Sequence edits in a minibinder against a Fusobacterium DNA polymerase III delta N-terminal domain-containing protein

The surface covered by the binder comprised one helix and a neighbouring loop of the DNA polymerase III delta N-terminal domain-containing protein from Fusobacterium sp. It presented leucine and isoleucine side chains amid lysines and neutral polar groups. All structures were computed, and each outcome came from comparing predicted interfaces rather than from measurement.

Target sequence: MNKYIYYVEGEDEQKIVDTLKSKGNEYIISGKAIVFNMARDEIKKSQLMSLNKNTVVVIVVDNDLFFGNFSNPEIHKQRILKNISLLKKYCKDIVVIIQKENLEDEIIRSTSIKKIEELLNSLSKSEWKSDLIKEKNLMKKLLNKKFDFDKFWKADLPKFIKNIKTSDEIRLK

Starting 72-residue binder: SSAREIVRRLLLEVLRDDEDEAAYIYRLFKGVLADGDGDDFDDEDLYYFLMVVLDPDDAEEFMRRFRRERGR

The predicted pose of the binder on its target:
Amino acid sequence: MNKYIYYVEGEDEQKIVDTLKSKGNEYIISGKAIVFNMARDEIKKSQLMSLNKNTVVVIVVDNDLFFGNFSNPEIHKQRILKNISLLKKYCKDIVVIIQKENLEDEIIRSTSIKKIEELLNSLSKSEWKSDLIKEKNLMKKLLNKKFDFDKFWKADLPKFIKNIKTSDEIRLK
Amino acid sequence: SSAREIVRRLLLEVLRDDEDEAAYIYRLFKGVLADGDGDDFDDEDLYYFLMVVLDPDDAEEFMRRFRRERGR
């Protein structure tokens, strides 16, 4: 029986994982969600030693860390490649999920909303993540905005990452 | 030849003389595995790195040639 661990960039992505995996929704395979940015930080030996050959590691990262206006995309590429190489020694398998730009973009593209503050009727754009994290019925709010899971977390891997499984491996729907 | 020189040459060979792709992957290799002047990366680390950045058949062929040249 495989154990799944999701490593995500922030508490907003952690909330999404918890929502999608929950009983009654079951869009994705259930697993623990830990806030740790695999493109920014090197995984420590103690974290590696907590893994085993029954564990599937799921990495969720923003594509904009590797391209665009980020201050040093080459370091982020090197960081995630280093972490993947280390993880392969300790876990059963690795799944990489690329957010095409960021979580805001993923939600807008997968729903009927045009601005992220429309999802939860946030007072301003700056409050949308806090509102998301606090929302007790997030799946209902997503569905009210015609959430289409087929458009969510479907971005291709960047060219420098090959032979790694994608979101198809953790999707139940 | 140093391990790094072997890696640079074999990348070009398994990538069928695609100089731009070989140089790019070599640059990634240096950033991930070859600290400073080092030839002290182990073969397992190299294998897992190559499996991420190359097609599997190319990575396997690379490792066969690399081990042969290193006497391993």
């Amino acid at each position: 029986m495989n154990k799944y661990i999701y490593y995500v960039e922030g508490e907003d992505e952690q909330k999404i994982v918890d929502t999608l995996k929950s009983k009654g929704n079951e869009y994705i395979i259930s697993g623990k969600a830990i806030v740790f940015n695999m493109a920014r930080d090197e995984i420590k030996k103690s974290q590696l030693m907590s893994l085993n050959k029954n564990t599937v590691v799921v990495i969720v990262v923003d594509n904009d860390l590797f391209f665009g206006n980020f201050s040093n995309p080459e370091i982020h590429k090197q960081r995630i490649l280093k972490n993947i190489s280390l993880l392969k020694k300790y876990c059963k398998d690795i799944v990489v999920i690329i957010q095409k730009e960021n979580l805001e973009d993923e939600i807008i593209r997968s729903t009927s909303i045009k601005k992220i503050e429309e999802l939860l009727n946030s007072l301003s754009k700056s409050e949308w993540k806090s509102d998301l994290i606090k929302e007790k019925n997030l799946m209902k709010k997503l569905l009210n905005k015609k959430f289409d899971f087929d458009k969510f977390w479907k971005a291709d891997l960047p060219k420098f990452i090959k032979n790694i499984k994608t979101s198809d491996e953790i999707r139940l729907k | 030849s140093s391990a790094r020189e072997i890696v640079r040459r074999l990348l070009l060979e398994v990538l069928r003389d695609d100089e731009d792709e070989a140089a790019y992957i070599y640059r990634l290799f240096k950033g991930v595995l070859a600290d400073g002047d080092g030839d002290d990366f182990d073969d397992e680390d190299l294998y897992y790195f190559l499996m991420v950045v190359l097609d599997p058949d190319d990575a396997e062929e690379f490792m066969r040639r690399f081990r042969r040249e290193r006497g391993r």

From binder helix 2, Tyr24 hydrogen-bonded to target Lys77, while Leu28 and Val32 rested against target Leu81. From helix 3, Glu44, Asp45 and Tyr48 met target Lys89, and Val52 and Val53 also contacted Leu81. Binder Met51, Val52 and Leu54 made backbone hydrogen bonds to the target loop at Lys162 and Asn163. This design was the initial running best.

(1) The Y48E/L54F mutant's predicted engagement with the target faded. Binder Tyr48 had lain against target Lys88 and Lys89, and the Leu54 backbone had bonded to target Asn163. Glutamate might seem a natural partner for lysines, but the mutant could not be placed reliably, and neither edit could be singled out.

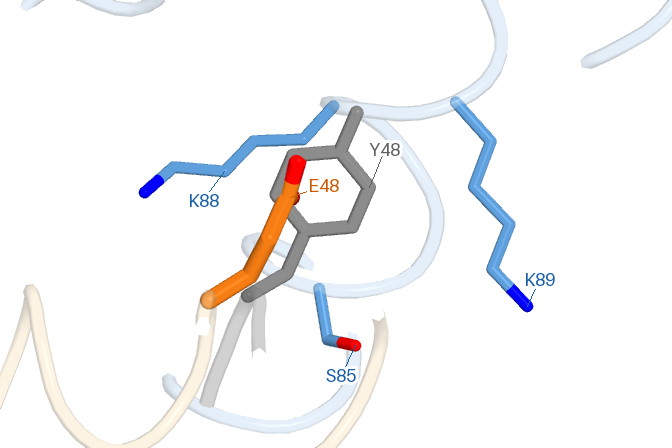
Y48E beside target Ser85, Lys88 and Lys89, with the old side chain gray, the new one orange and target residues blue. Throughout, dashed lines are the polar contacts of just the one model drawn; the description keeps to bonds found in a majority of the models.

(2) F49E/P56H was likely a major setback. Binder Phe49, in helix 3, had only grazed target Leu81 and Ser85, while Pro56, in helix 4, had leaned on target Asn163. No dependable arrangement emerged. A carboxylate beside the nonpolar Leu81, or loss of the rigid proline, may have been responsible.

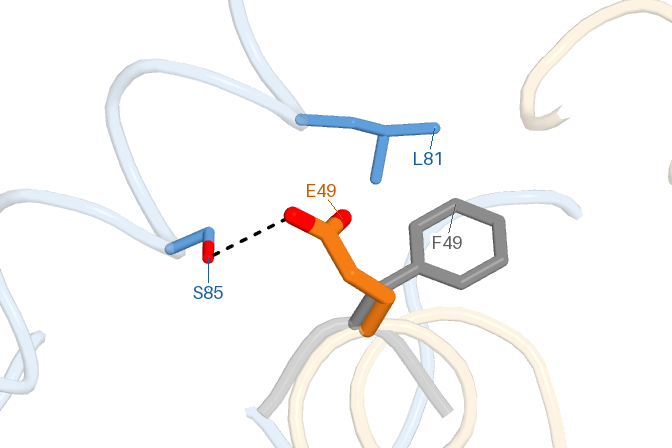
F49E with target Leu81 and Ser85.

(3) Set against the running best, the E44L/V52D mutant had far inferior predicted binding. Binder Glu44 had contacted target Lys89, and Val52 had nestled against target Leu81 and Ile161. The mutant's position was uncertain, plausibly because aspartate would have to shed water among hydrocarbon side chains that cannot compensate its charge.

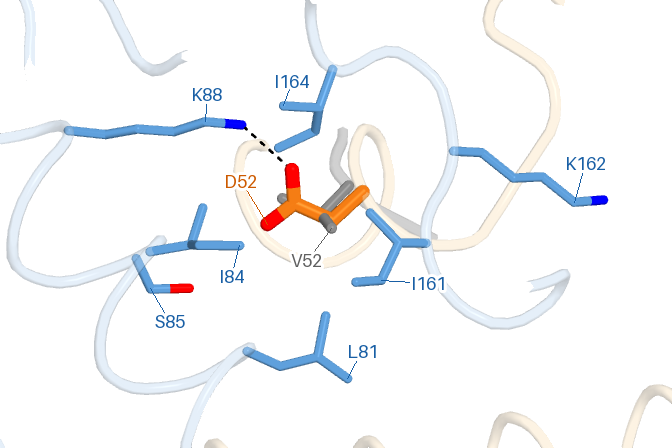
V52D among target Leu81, Ile84, Ile161 and Ile164.

(4) When E44N/V52I was modeled, the complex was essentially unaffected. Binder Ile52 retained the valine's contacts and also reached target Ile84 and Ser85, whereas Asn44 let go of target Lys89. The two changes may have offset each other, or both may have mattered little. Neither was kept.

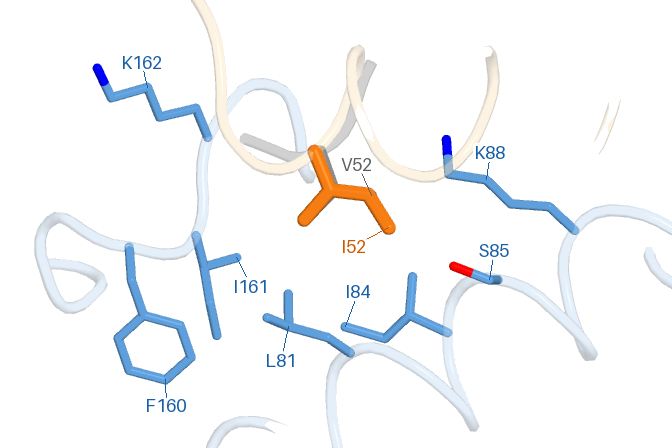
V52I with target Leu81, Ile84, Ser85 and Ile161.

(5) The interface after V53N was predicted to be much less stable. Binder Val53 had pressed on target Leu81 from the end of helix 3, and its replacement left no convincing complex. Because asparagine is similar in size but polar, this single edit suggested a need for nonpolar surface there.

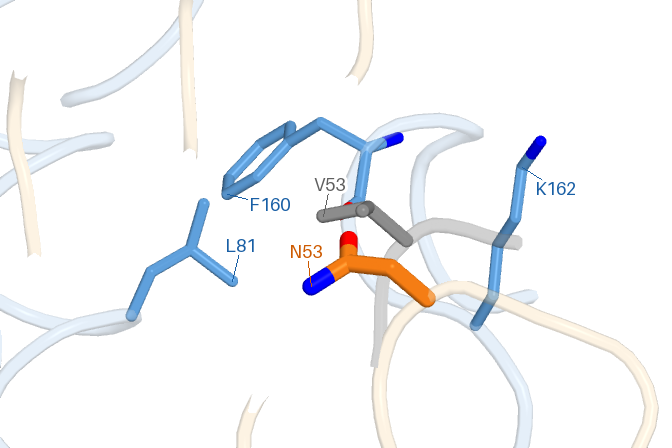
V53N near target Leu81, Phe160 and Lys162.

(6) The V32A mutant's predicted engagement with the target intensified, and it became the running best. Binder Ala32 still met target Gln78 and Lys82 but no longer reached Leu81. Elsewhere, binder Leu28 gained contact with target Lys77, and binder Phe49 with target Leu81. The smaller side chain may have let these neighbours settle closer.

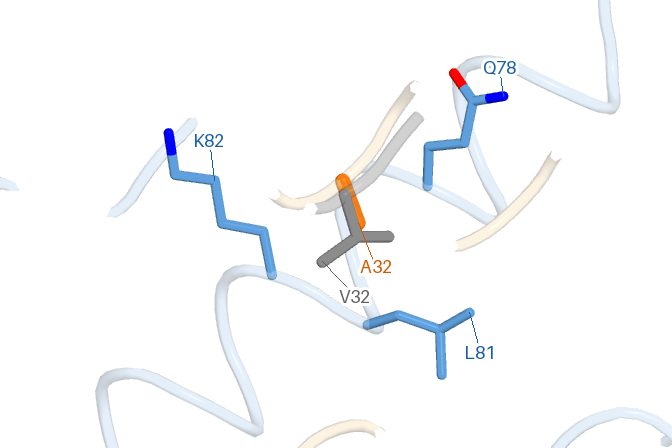
V32A facing target Gln78, Leu81 and Lys82.

(7) R27Y/Y48R/F49M was likely a severe setback. Binder Arg27 had brushed target Gln78, Tyr48 had covered target Ser85, Lys88 and Lys89, and Phe49 had engaged target Leu81 and Ser85. The mutant found no well-defined placement. Repulsion between arginine and the lysines was one possible cause, although the edits were not separated.

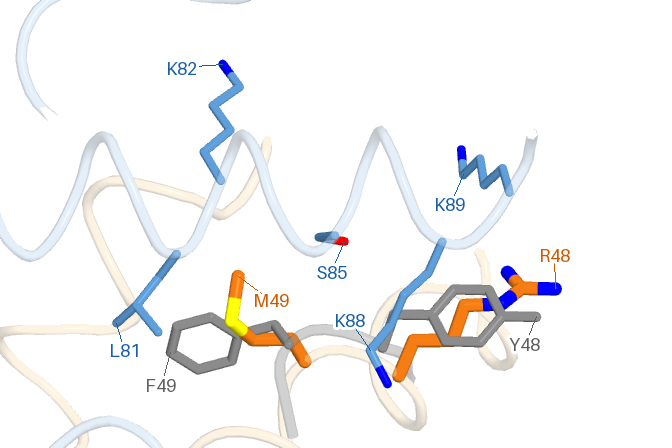
Y48R and F49M with target Leu81, Ser85, Lys88 and Lys89.

(8) Compared with the running best, the A32S/M51K mutant showed inferior computed binding. Binder Ser32 still touched target Gln78 and Lys82, and Lys51 preserved the backbone bond to target Asn163. However, the hydrogen bond from the binder's Phe49 backbone to target Ser85 disappeared, suggesting a small shift that either edit could have caused.

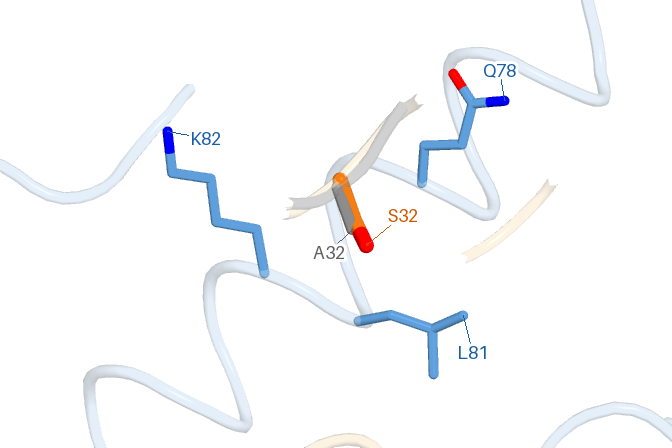
A32S beside target Gln78, Leu81 and Lys82.

(9) When I25A was modeled, the complex was destabilized. Neither isoleucine nor alanine at this position in binder helix 2 touched the target consistently, so contacts did not explain the result. The larger side chain may have supported the binder's own fold.

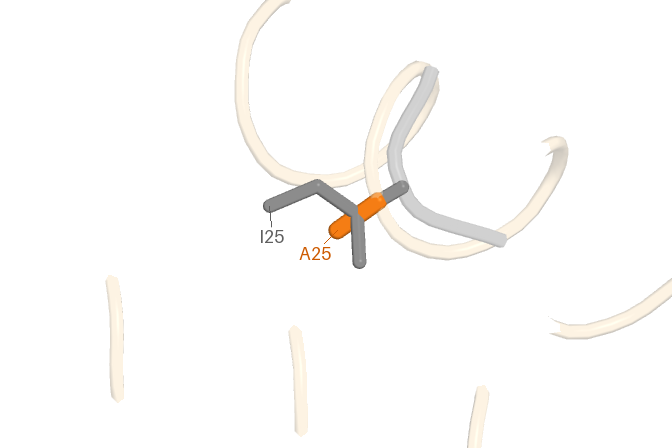
I25A, with no target residue near enough to be drawn.

(10) The modeled interface after A32V/L33A/F66Y was about as stable as before, and the running best kept Ala32. Binder Val32 regained target Leu81, while positions 33 and 66 stayed off the interface. Binder Asp55 formed a salt bridge with target Lys162, but binder Asp37 approached the like-charged target Glu42. The accompanying edits may have masked the expected cost of restoring valine.

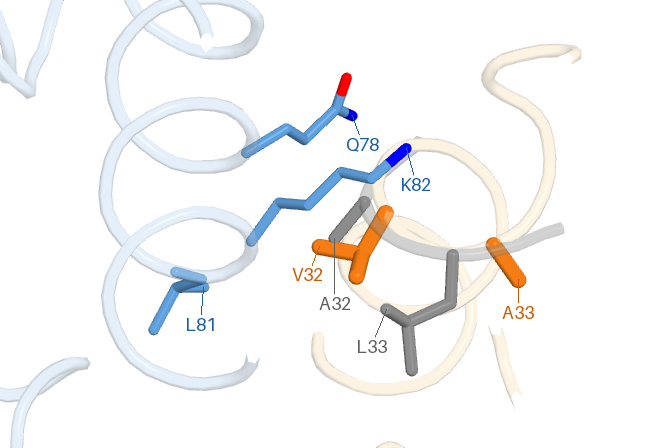
A32V and L33A with target Gln78, Leu81 and Lys82.

(11) The G31Q/D55L mutant's predicted engagement faded sharply. Binder Gly31, in helix 2, had only skimmed target Gln78, as had loop residue Asp55 at target Lys162 and Asn163. Such light contacts did not explain the loss of a reliable placement. Glutamine may have crowded the target helix, or leucine may have suited the polar loop poorly.

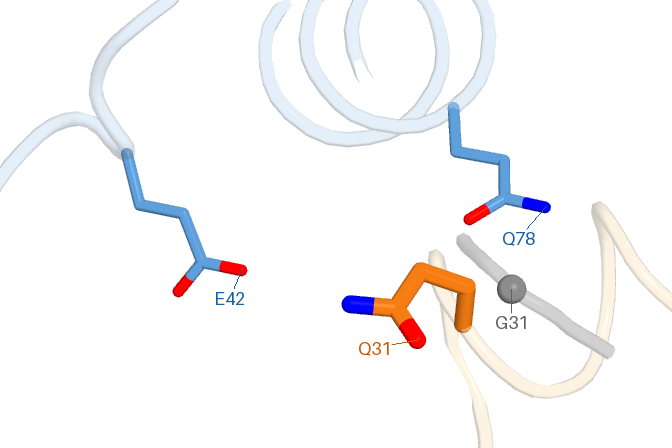
G31Q near target Glu42 and Gln78.

(12) R27K/F49M was likely a setback. Binder Lys27 reached target Glu74 and made a backbone hydrogen bond to Gln78. Binder Met49, however, exchanged target Leu81 and Ser85 for Lys82, and binder Ala32 lost its contacts with Gln78 and Lys82. These losses apparently outweighed the gains at position 27, perhaps because flexible methionine replaced the ring poorly.

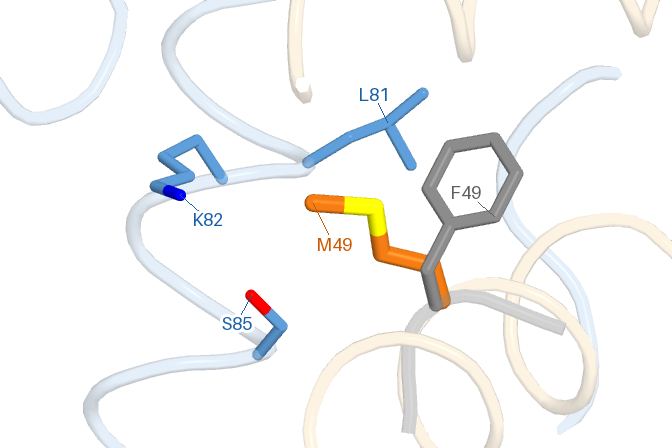
F49M with target Leu81, Lys82 and Ser85.

(13) Set against the running best, the D43A/Y48N mutant had superior predicted binding, and both edits were carried forward. Binder Asn48 gave up target Lys89 but stayed against Ser85 and Lys88 and hydrogen-bonded to the Ser85 backbone, a role suited to a short amide. Binder Asp45 gained a backbone bond to Ser85 as Phe49 lost one. Position 43 made no steady contact, although D43A could have contributed indirectly.

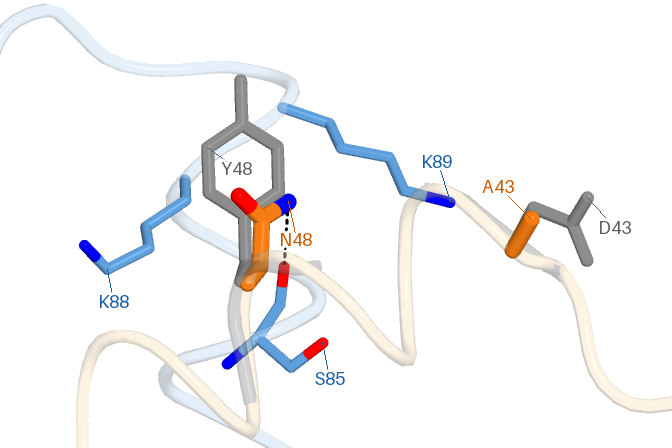
Y48N and D43A with target Ser85, Lys88 and Lys89.

(14) When L28H/M51Q/V52T was modeled, the complex was strongly destabilized. Binder Leu28 had rested on target Lys77 and Leu81, Val52 had met target Leu81, Ile161 and Ile164, and Met51 had bonded through its backbone to target Asn163. No trustworthy arrangement remained, possibly because two nonpolar partners of Leu81 became more polar at once.

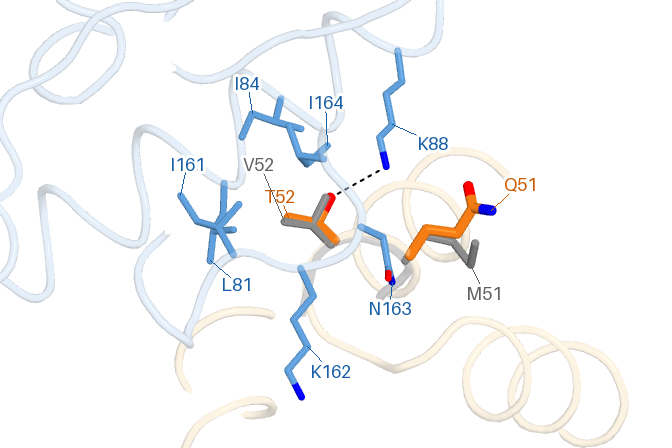
V52T and M51Q near target Leu81, Ile161, Asn163 and Ile164.

(15) The interface after D55S was predicted to be about as stable as before, and the edit was not retained. Binder Asp55 had lightly touched target Lys162 and Asn163, whereas serine grazed only Asn163. The negative charge thus seemed dispensable in this background.

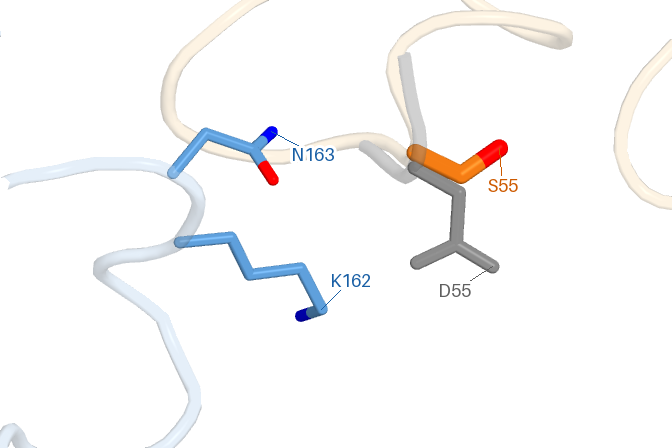
D55S beside target Lys162 and Asn163.

(16) The D45A/V52L/D57A mutant's predicted engagement intensified, making it the running best. Binder Leu52 traded target Ile161 for Ile84 while keeping Leu81, Ile164 and the backbone bond with Lys162. Binder Ala45 lost the salt bridge to target Lys89 and the bond to Ser85, but binder Phe49 recovered its own Ser85 bond. Position 57 remained off the interface. Leucine may have fitted the nonpolar patch better, although its effect was not isolated.

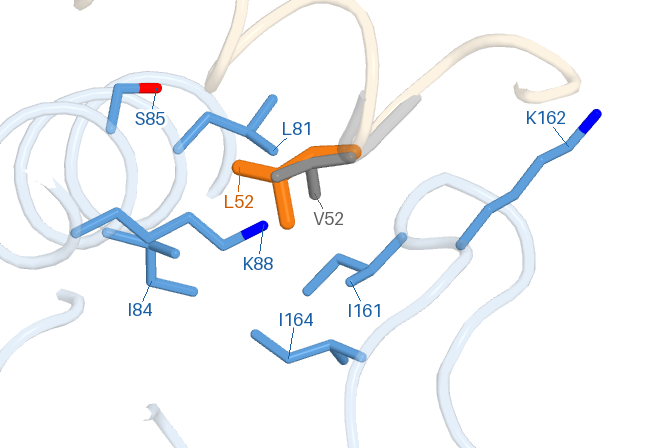
V52L among target Leu81, Ile84, Ile161 and Ile164.

(17) L52D/D55Q was likely a large setback. Binder Leu52 had sat against target Leu81, Ile84 and Ile164, and Asp55 had by then formed a salt bridge with target Lys162. The mutant could not be positioned with confidence. As in mutant 3, charge in the nonpolar patch was a plausible cause, perhaps compounded by removal of the ion pair.

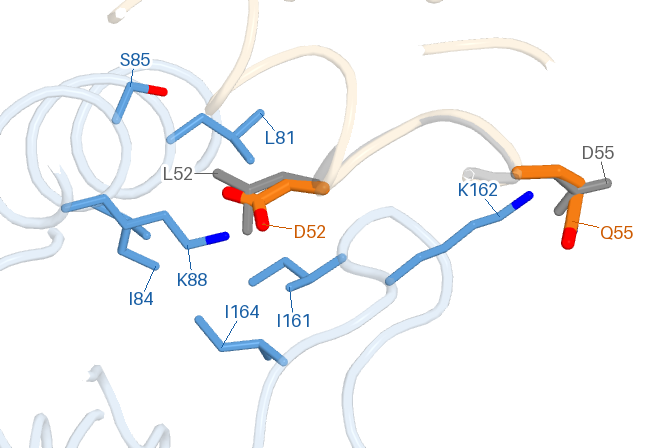
L52D and D55Q laid onto the earlier design's pose, with target Leu81, Ile84, Lys162 and Ile164.

(18) Compared with the running best, the F49Y/L52H mutant showed far inferior computed binding. Binder Phe49 and Leu52 had both contacted target Leu81, with Leu52 extending to Ile84 and Ile164. No clear binding arrangement survived. Both edits brought polar groups toward this hydrocarbon surface, where they may have lacked hydrogen-bond partners.

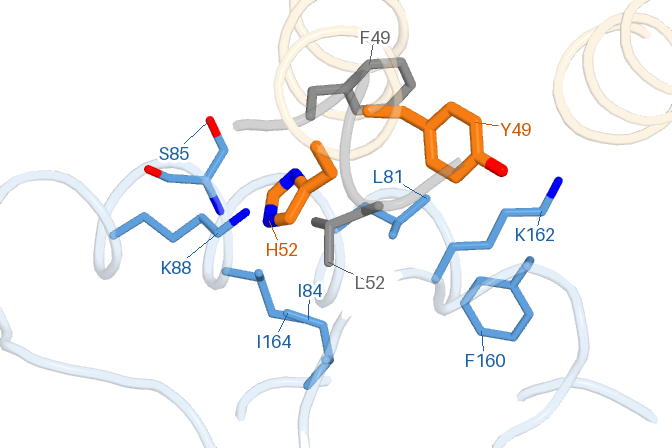
L52H and F49Y with target Leu81, Ile84, Ser85 and Ile164.

The best design overall was mutant 16, which carried V32A, D43A, D45A, Y48N, V52L and D57A. It was predicted to bind far better than the starting design, with a confidently modeled interface.

Final sequence: SSAREIVRRLLLEVLRDDEDEAAYIYRLFKGALADGDGDDFDAEALYNFLMLVLDPADAEEFMRRFRRERGR

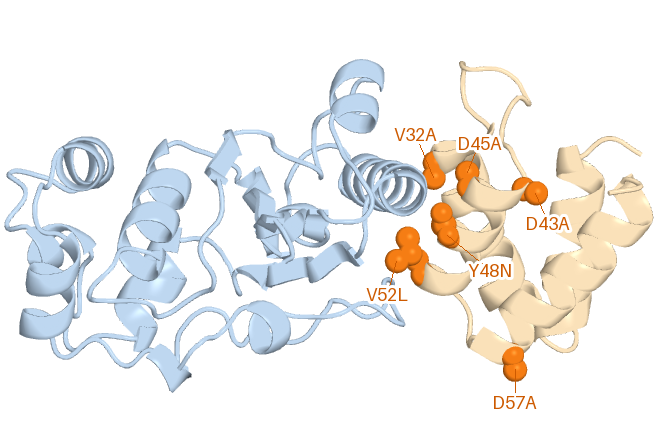
The final complex, with the target pale blue, the binder pale orange and side chains that differ from the start as orange spheres.

Taken together, the predictions favored a nonpolar cluster around target Leu81, formed by binder Leu28, Phe49, Leu52 and Val53. Position 52 accepted valine, isoleucine or leucine, with leucine reaching target Ile84 and Ile164 in the best design. That design also had a small alanine at position 32, against target Gln78 and Lys82, and an asparagine at 48, bonded to the backbone of target Ser85. Polar contacts completed the interface: binder Tyr24 bonded to target Lys77, binder Asp42 and Asp55 paired with target Lys89 and Lys162, respectively, and the binder backbone at 51, 52 and 54 held the target loop.

The predictions disfavored a polar asparagine at binder position 53 and shortening of Ile25 to alanine, each shown by a single edit. Combined edits also argued, less directly, against polar or charged side chains at 28 and 52, either charge at 48, and replacement of Phe49. Individual salt bridges appeared more expendable than the nonpolar cover over target Leu81.